The target is sheep interleukin-8: AVLSRMSTELRCQCIKTHSTPFHPKFIKELRVIESGPHCENSEIIVKLTNGKEVCLDPKEKWVQKVVQAFLKRAEKQDP

The starting binder is an antibody Fv: VH: QVQLVQSGAEVKKPGASVKVSCKASGYNVTSRRHHWVRQAPGQGLEWMGYIFMKVNYIKYNEKFRGKATMTSDTSASTAYMELSSLRSDDTAVYYCARLGRGEDALDYWGQGTTVTVSS VL: DIVMTQSPSTLSASVGDRVTITCKASQDISNKLAWYQQKPGKAPKLLISDATTLQSGVPSRFSGSGSGTEFTLTISSLQPDDFATYFCQQDDDEPLTFGQGTKLEIK

Computed backbone of the complex, before any changes:
């Protein structure tokens, strides 16, 4: 179950990070929440093509590769 | 013509901050990643990170997390980097550079901004 | 982090010479290697991307070769304009890293 995202900065947005690598083609949207008073770690949240949101650990190598693939795809969509 | 023009040289005291600008022209600034690279006097090149305006994505070299803050103003076609809590070892030339399309190389560079931190 | 090691650190040569600069990566980076030229007081200039691809406007006397962990930049006939410092840079994994540079000087 997804905990309701609180509009306050009481704690980190991510409860647990997804640990199983998946193909970057399944990423529809990606956003980064920088560390701050609410959370000492940067957080990566992706919206998958099936509508689900998952948190990715920015320190994991597979996450870095998946993010790179997503960014390269976004670059190619421009003229 | 692709061009990256950076703000002028800065002299700062320890503990201050500085914000360097990098104005792009000749292309759609949002369609490319813009990297920041520094070069201390007599030293090599050190990658600091990049910003990709199209998807609001910023990647920092962990060495500079907390020291550097990258931002942008897409309506002004400008990327910014702010350095905080300056120390003398932050003295360097700071370059912005554009990532080449379909390649992982930096094909156009700004002229550099010299930041000098001295007492 | 991927360590990029250039050799030599300084190279003395004469106009007309063929020179070779070597860059070694601490792990396999396939062809994800760029070469830059930098003159004093100036920003780096991209010469070669993807180990072998010559950038537009770069003289054909420059060439790159290699893959995996060992790469070379070759200048087939050195010209006066070629005396500069040369850097390699890997782009296979973040953080992006540069070699320490090779200064090419007049003999």
């Amino acid at each position: 179950a997804v905990l309701s995202r609180m509009s306050t900065e009481l704690r980190c947005q991510c409860i647990k990070t997804h640990s199983t690598p998946f193909h970057p083609k399944f990423i529809k949207e990606l956003r980064v929440i920088e560390s701050g008073p609410h959370c000492e770690n940067s957080e990566i949240i992706v919206k998958l093509t099936n509508g689900k949101e998952v948190c990715l650990d920015p320190k994991e190598k597979w996450v870095q590769k998946v993010v790179q693939a997503f960014l390269k795809r976004a670059e190619k969509q421009d003229p | 013509q692709v061009q990256l023009v950076q703000s002028g040289a800065e002299v700062k005291k320890p503990g201050a901050s500085v914000k360097v600008s990098c104005k792009a022209s000749g292309y759609n600034v949002t369609s490319r990643r813009h990297h920041w690279v520094r070069q201390a006097p007599g030293q090599g090149l050190e990658w600091m990170g990049y910003i990709f305006m199209k998807v609001n994505y910023i990647k920092y070299n962990e060495k500079f997390r907390g020291k550097a803050t990258m931002t942008s103003d897409t309506s002004a076609s400008t990327a910014y980097m702010e350095l905080s809590s300056l120390r003398s070892d932050d003295t360097a030339v700071y370059y912005c550079a554009r990532l080449g399309r379909g390649e992982d190389a930096l094909d156009y560079w700004g002229q550099g901004t010299t930041v000098t931190v001295s007492s | 982090d991927i360590v990029m090691t250039q050799s030599p650190s300084t190279l003395s040569a004469s106009v007309g010479d063929r020179v070779t600069i070597t860059c070694k990566a601490s792990q396999d980076i396939s062809n994800k290697l760029a070469w830059y030229q930098q003159k004093p007081g100036k920003a780096p200039k991209l010469l070669i991307s993807d180990a072998t691809t010559l950038q537009s406007g770069v003289p054909s006397r420059f060439s790159g070769s290699g893959s995996g962990t060992e790469f070379t930049l070759t200048i087939s006939s050195l010209q006066p304009d070629d005396f500069a410092t040369y850097f390699c840079q890997q782009d296979d994994d973040e953080p992006l890293t540069f070699g320490q540079g090779t200064k090419l000087e007049i003999k």

The site centers on a target helix, where hydrophobic Val67 and Leu71 lie among Gln68, Lys72 and Glu75. Target strand residues Leu30 and Val32 extend the hydrophobic patch, and acidic Glu34 and Asp78 flank it. Numbering is sequential along each chain, without an antibody scheme. All structures and binding effects here are computed estimates that experiments would have to confirm.

What happens with heavy-chain Arg33Phe in CDR-H1, heavy-chain Arg101Lys in CDR-H3 and light-chain Asn31Asp in CDR-L1? Predicted affinity decreases, so the start remains the current lead. Phe33 still rests against target Leu71, but gives up arginine's hydrogen bond to Gln68 and salt bridge to Glu75. Lys101 bonds to the target backbone at Glu75 and Asp78 instead of Pro79, while Asp31 makes no lasting contact. The loss cannot be assigned to any one substitution.

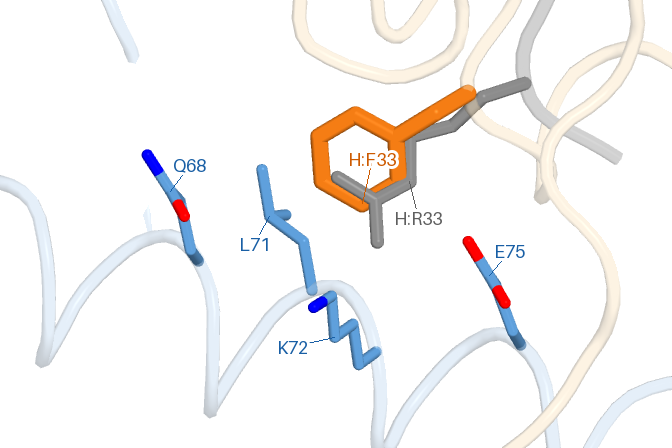
Heavy-chain Arg33Phe near target Gln68, Leu71 and Glu75, with the old side chain gray, the new one orange and target residues blue. Dashes in these pictures mark polar contacts in a single prediction; the discussion ignores those that don't recur across predictions.

How does CDR-H2 respond to heavy-chain Tyr50His, Phe52Trp and Tyr57Met? This mutant comes out far behind in the prediction. In the current lead, Tyr50 hydrogen-bonds to target Gln68, Phe52 covers target Leu71, Ala74 and Glu75, and Tyr57 spans the hydrophobic patch. Reshaping all three rings may spoil that fit, though the mutant cannot be placed reliably enough to tell.

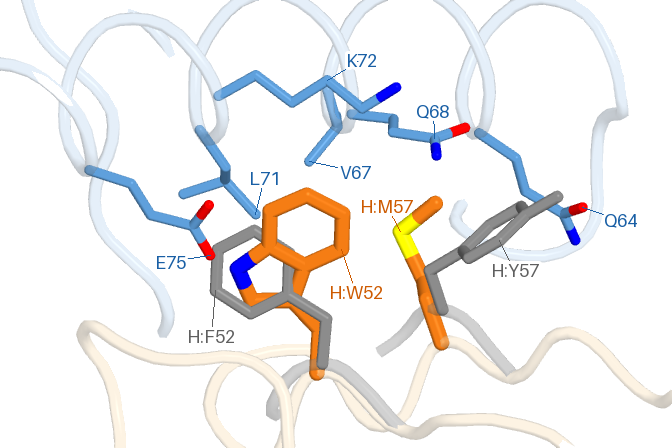
Heavy-chain Phe52Trp and Tyr57Met near target Val67, Gln68 and Leu71, with the old binder overlaid on the new pose.

What about heavy-chain Phe52Trp, Tyr57Leu and Ile58Tyr in the same loop? Predicted affinity decreases sharply, and no dependable pose emerges. Ile58 only grazes target Glu34 in the current lead, so the likelier cause is the bulkier ring at 52 or the missing ring at 57, both positions that normally meet target Leu71.

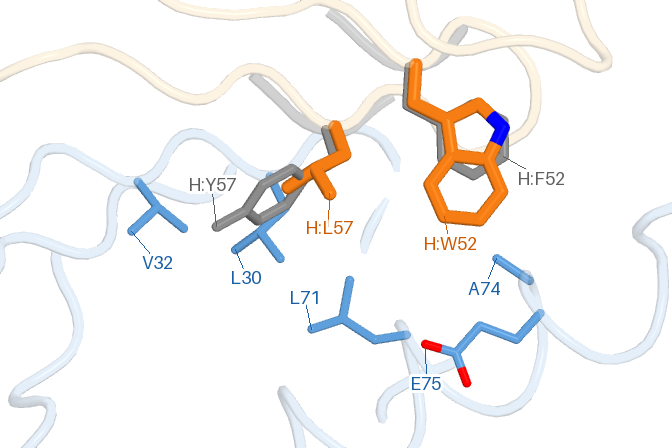
Heavy-chain Tyr57Leu and Phe52Trp near target Leu30, Val32 and Leu71, with the old binder overlaid on the new pose.

How does heavy-chain Arg33Phe fare with heavy-chain Gly102Glu in CDR-H3 and light-chain Glu94Thr in CDR-L3? The mutant is a far better predicted binder and becomes the current lead. Phe33 replaces arginine's polar bonds with packing against target Leu71, Lys72 and Glu75, whose carbon stretches can suit a flat ring. Heavy-chain Arg32 takes over the salt bridge to target Glu75, and heavy-chain Asn56 bonds to target Glu34. Position 102 still lacks a stable contact, and 94 still only brushes target Gln68. Since Phe33 also appears in a losing mutant, its companions seem to matter in ways the contacts do not explain.

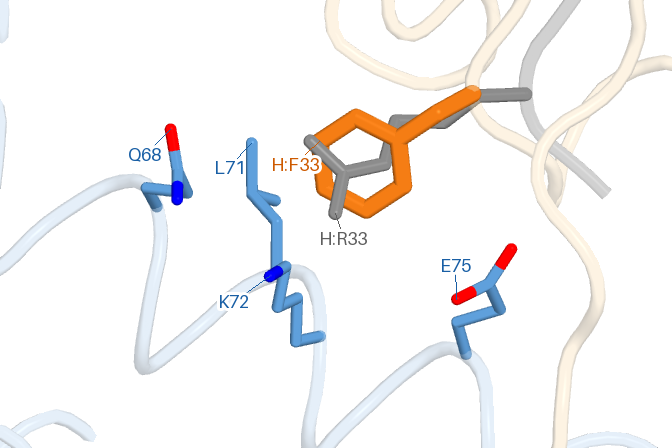
Heavy-chain Arg33Phe beside target Gln68, Leu71, Lys72 and Glu75.

What follows from heavy-chain Val55Leu in CDR-H2 and Arg101Trp in CDR-H3? The mutant falls far behind the current lead in the prediction, with its placement uncertain. Val55 normally nestles against target Leu30 and Leu71, while Arg101 bonds to the target backbone at Glu75 and Asp78. Leucine may crowd the patch, and rigid tryptophan may be unable to reproduce arginine's bonds.

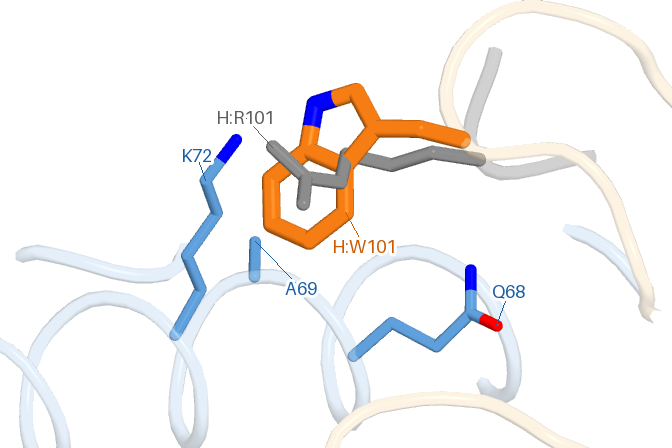
Heavy-chain Arg101Trp near target Gln68, Ala69 and Lys72, with the old binder overlaid on the new pose.

What do the smaller, polar side chains of heavy-chain Tyr50Asn and Tyr57Ser do? They give a much poorer predicted binder, without a trustworthy pose. In the current lead, Tyr50 bonds to target Gln68, and Tyr57 lies across target Val32, Ile44, Val67 and Leu71. Serine is probably too short and polar to cover that surface, although asparagine may share the blame.

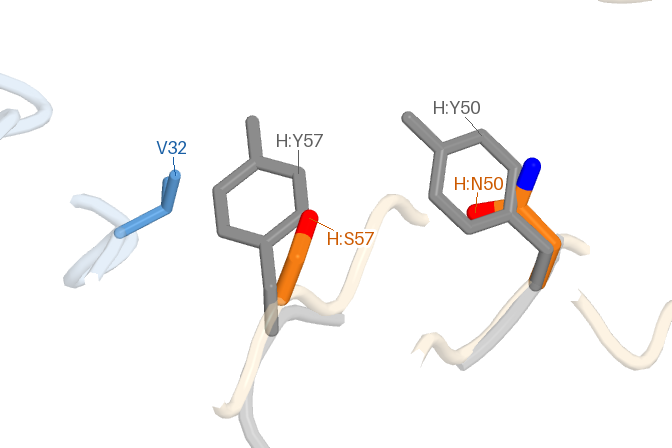
Heavy-chain Tyr57Ser and Tyr50Asn with target Val32, the old binder overlaid on the new pose.

What is the effect of adding positive charge through heavy-chain Ser31Lys in CDR-H1 and Asn56Arg in CDR-H2? Predicted affinity decreases. Arg56 forms a salt bridge with target Glu34 in place of asparagine's hydrogen bond and packing. Lys31 touches target Asp78 but loses serine's hydrogen bond to it, and heavy-chain Asn28 loses its bond there too. Short polar side chains may fit these acidic edges better than long charged ones.

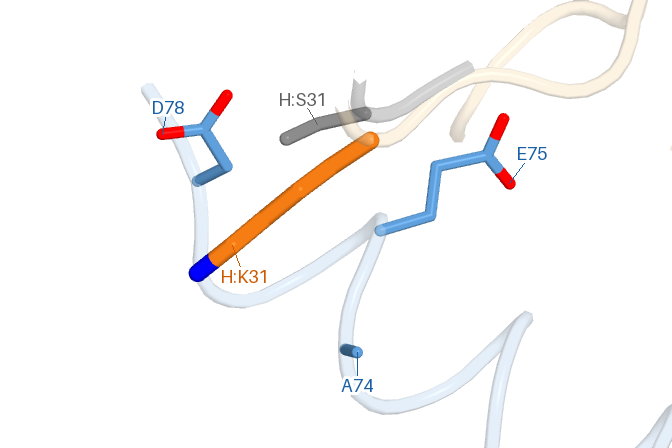
Heavy-chain Ser31Lys beside target Ala74, Glu75 and Asp78.

Where do heavy-chain Phe33Leu, Tyr57Met and Leu99Asn, one in each CDR, leave the design? It comes out far behind in the prediction, and its new contacts cannot be read reliably. Leu99 only skims target Lys72 and Glu75 in the current lead, so removing the two rings that meet target Leu71 is the more plausible cause.

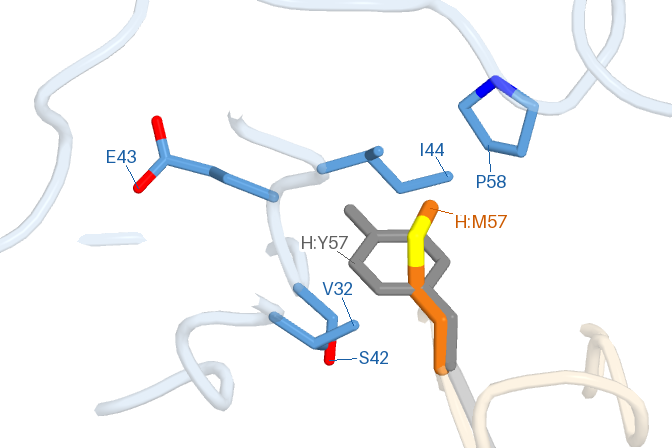
Heavy-chain Tyr57Met near target Val32, Ile44 and Pro58, with the old binder overlaid on the new pose.

What if heavy-chain Gly100Gln and Arg101Tyr in CDR-H3 accompany light-chain Asp93Trp in CDR-L3? Predicted affinity decreases greatly. Gln100 adds only a faint touch on target Lys72, and Tyr101 bonds to the target backbone at Lys76 instead of Glu75 and Asp78. Where Asp93 hardly reaches target Lys65, Trp93 presses against target Glu60, Lys61 and Gln64. The binder shifts, and heavy-chain Asn28 and Ser31 lose their bonds to target Asp78, suggesting that the added bulk displaces existing contacts.

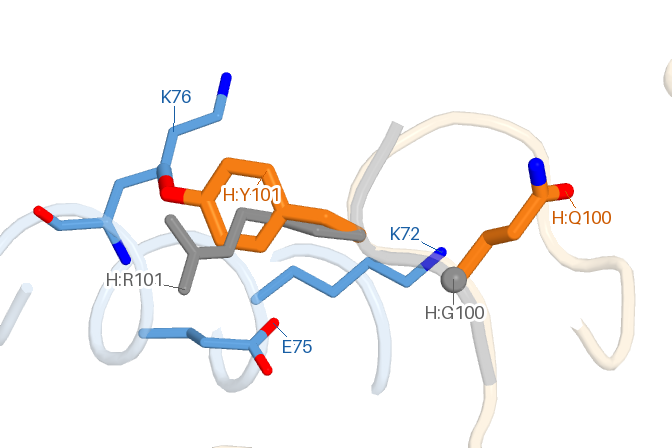
Heavy-chain Arg101Tyr and Gly100Gln near target Lys72, Glu75 and Lys76, with the old binder overlaid on the new pose.

How do heavy-chain Phe33Tyr and Arg101Lys combine with light-chain Thr94Leu? The result is a far poorer predicted binder with no reliable pose. Tyrosine's hydroxyl may be hard to accommodate where Phe33 meets target Leu71, Lys72 and Glu75. That remains a guess, because the side chains near target Asp78 and Gln68 change at the same time.

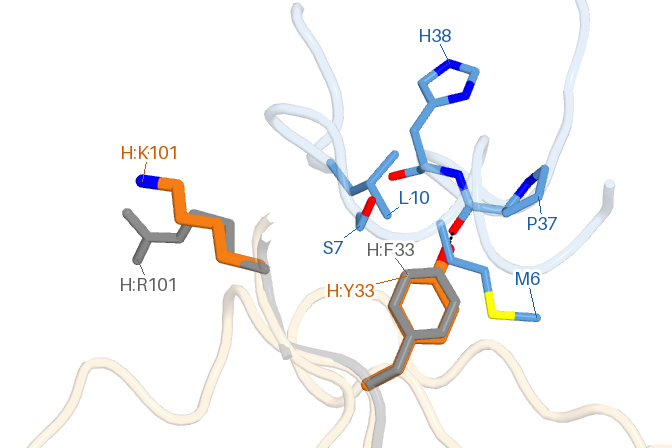
Heavy-chain Phe33Tyr and Arg101Lys near target Met6, Leu10 and His38, with the old binder overlaid on the new pose.

What comes of heavy-chain Leu99Arg with light-chain Asn31Asp and, in CDR-L3, Asp92Glu? Predicted affinity is about unchanged, and the current lead stays. Arg99 turns leucine's glancing contacts into a salt bridge with target Glu75 and packing against target Lys72, but also brings its positive charge close to that lysine. Attraction and repulsion may cancel. Neither light-chain position holds a contact before or after.

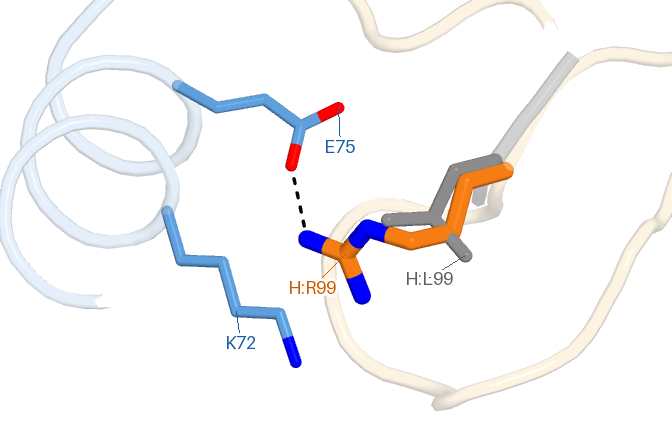
Heavy-chain Leu99Arg beside target Lys72 and Glu75.

How does the design take heavy-chain Asn28His in CDR-H1 with Val55Phe and Tyr57Ile in CDR-H2? It lands far behind in the prediction and adopts a different pose. His28 leans on target Glu75, giving up asparagine's bond to Asp78. Phe55 adds target Val32 to valine's contacts, while Ile57 leaves target Val67 and Leu71 for Ser42 and Pro58. A ring at 55 apparently does not make up here for the one removed at 57.

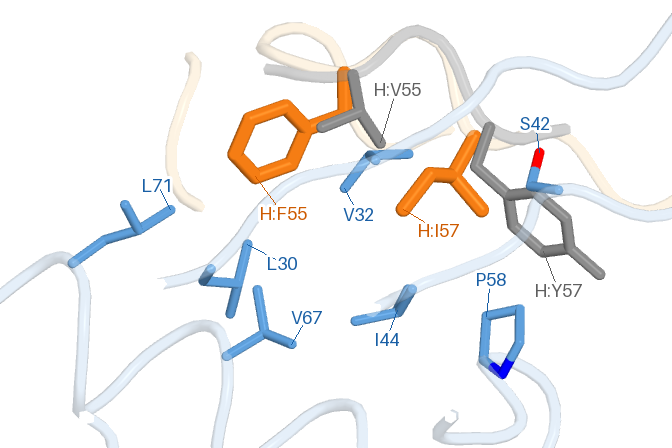
Heavy-chain Tyr57Ile and Val55Phe near target Val32, Ile44 and Leu71, with the old binder overlaid on the new pose.

What happens when heavy-chain Arg32Asn in CDR-H1 joins light-chain Thr94Leu? The mutant is a poorer predicted binder. Asn32 still meets target Glu75, but through a hydrogen bond instead of a salt bridge. Leu94 only brushes target Lys61, Gln64 and Gln68. Either the lost charge pair or a hydrophobic side chain among polar neighbors could account for the decline.

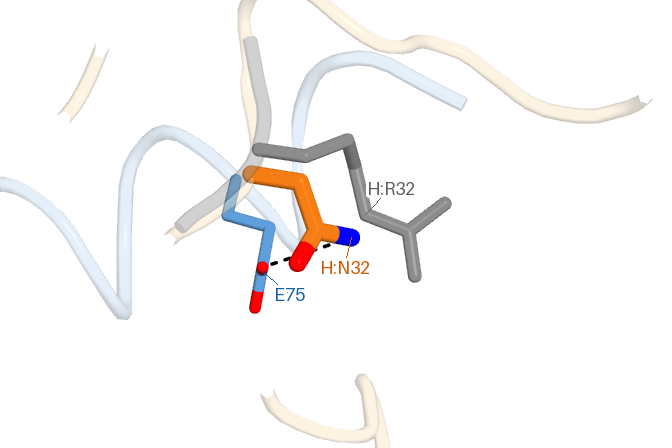
Heavy-chain Arg32Asn beside target Glu75.

What about heavy-chain Arg101Lys and Glu103His in CDR-H3, together with light-chain Asn31Asp? Predicted affinity increases, making this mutant the current lead. His103 forms a backbone hydrogen bond with target Lys72, where glutamate has no stable contact, and heavy-chain Gly100 gains one too. Lys101 keeps arginine's packing against target Glu75 and Lys76 and its bond to the Asp78 backbone, while Asp31 stays out of contact. The loop may now settle more closely around target Lys72. Lys101 and Asp31 also occur in losing mutants, which points toward His103 without isolating it.

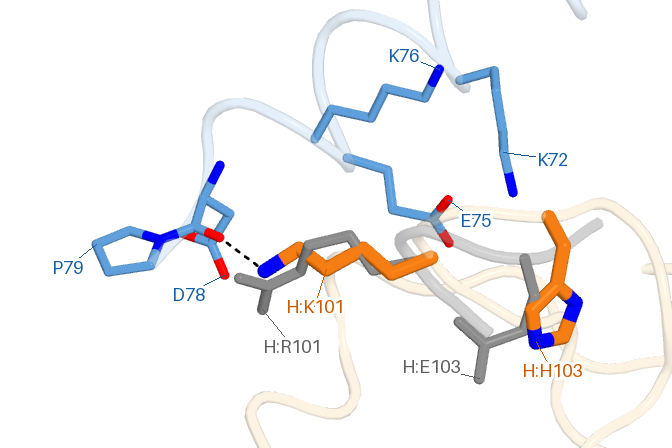
Heavy-chain Arg101Lys and Glu103His beside target Lys72, Glu75, Lys76 and Asp78.

How does heavy-chain Tyr50Leu fare with light-chain Thr94Gln? The mutant comes out ahead in the prediction and becomes the current lead. Leu50 gives up tyrosine's hydrogen bond to target Gln68 and scarcely touches it. Gln94, longer than threonine, now bonds to that residue and makes a backbone hydrogen bond with target Lys61. Heavy-chain Tyr57 also gains a bond to target Gln68. The smaller leucine may make room for these new partners, though neither substitution is tested alone.

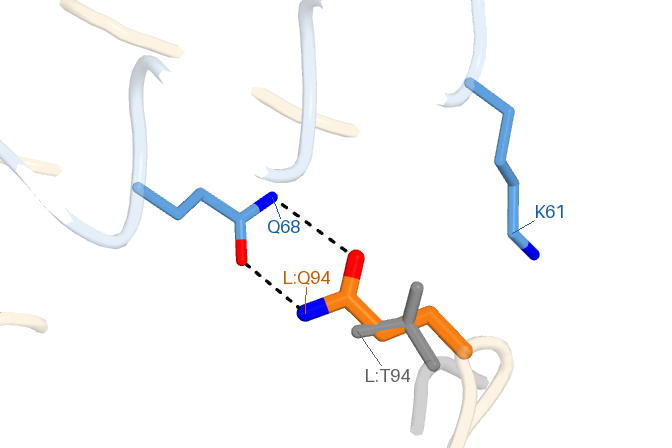
Light-chain Thr94Gln beside target Lys61 and Gln68.

This mutant is the best overall and a far better predicted binder than the start. It carries heavy-chain Arg33Phe, Tyr50Leu, Arg101Lys, Gly102Glu and Glu103His, with light-chain Asn31Asp and Glu94Gln.

Its sequence is: VH: QVQLVQSGAEVKKPGASVKVSCKASGYNVTSRFHHWVRQAPGQGLEWMGLIFMKVNYIKYNEKFRGKATMTSDTSASTAYMELSSLRSDDTAVYYCARLGKEHDALDYWGQGTTVTVSS VL: DIVMTQSPSTLSASVGDRVTITCKASQDISDKLAWYQQKPGKAPKLLISDATTLQSGVPSRFSGSGSGTEFTLTISSLQPDDFATYFCQQDDDQPLTFGQGTKLEIK

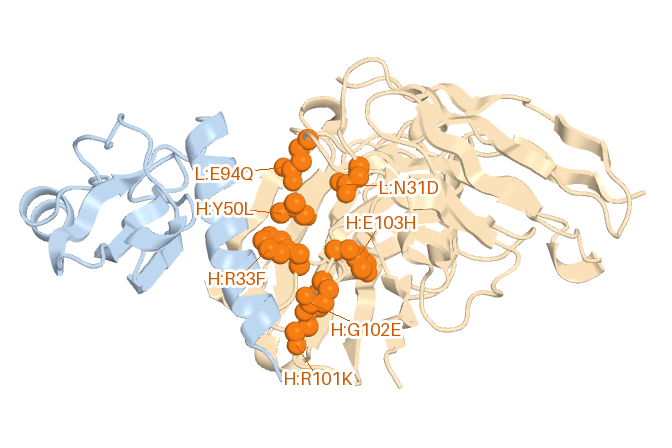
The final complex, with the target pale blue, the binder pale orange and side chains that differ from the start as orange spheres.

Against this target, the predictions favor a hydrophobic center around target Leu71, built from heavy-chain Phe33, Phe52, Val55 and Tyr57. Tyr57 spans the target's strands and helix while bonding to Gln68, and every mutant replacing it falls far behind, though always with other substitutions present.

Around that center, the predictions favor well-placed polar groups. Short heavy-chain Asn28 and Asn56 meet target Asp78 and Glu34, while long heavy-chain Arg32 and Lys101 lie against target Glu75 and Lys76. Target Lys72 takes backbone hydrogen bonds with heavy-chain Gly100 and His103 and a salt bridge with heavy-chain Asp104. Light-chain Asp93 and Gln94 engage target Lys61, and with Gln94 also reaching target Gln68, heavy-chain position 50 need not be aromatic.

The predictions disfavor combinations that remove or enlarge the central rings, put an aromatic at heavy-chain 101 or leucine at light-chain 94, or swap short polar edge residues for long cations just because the target is acidic nearby.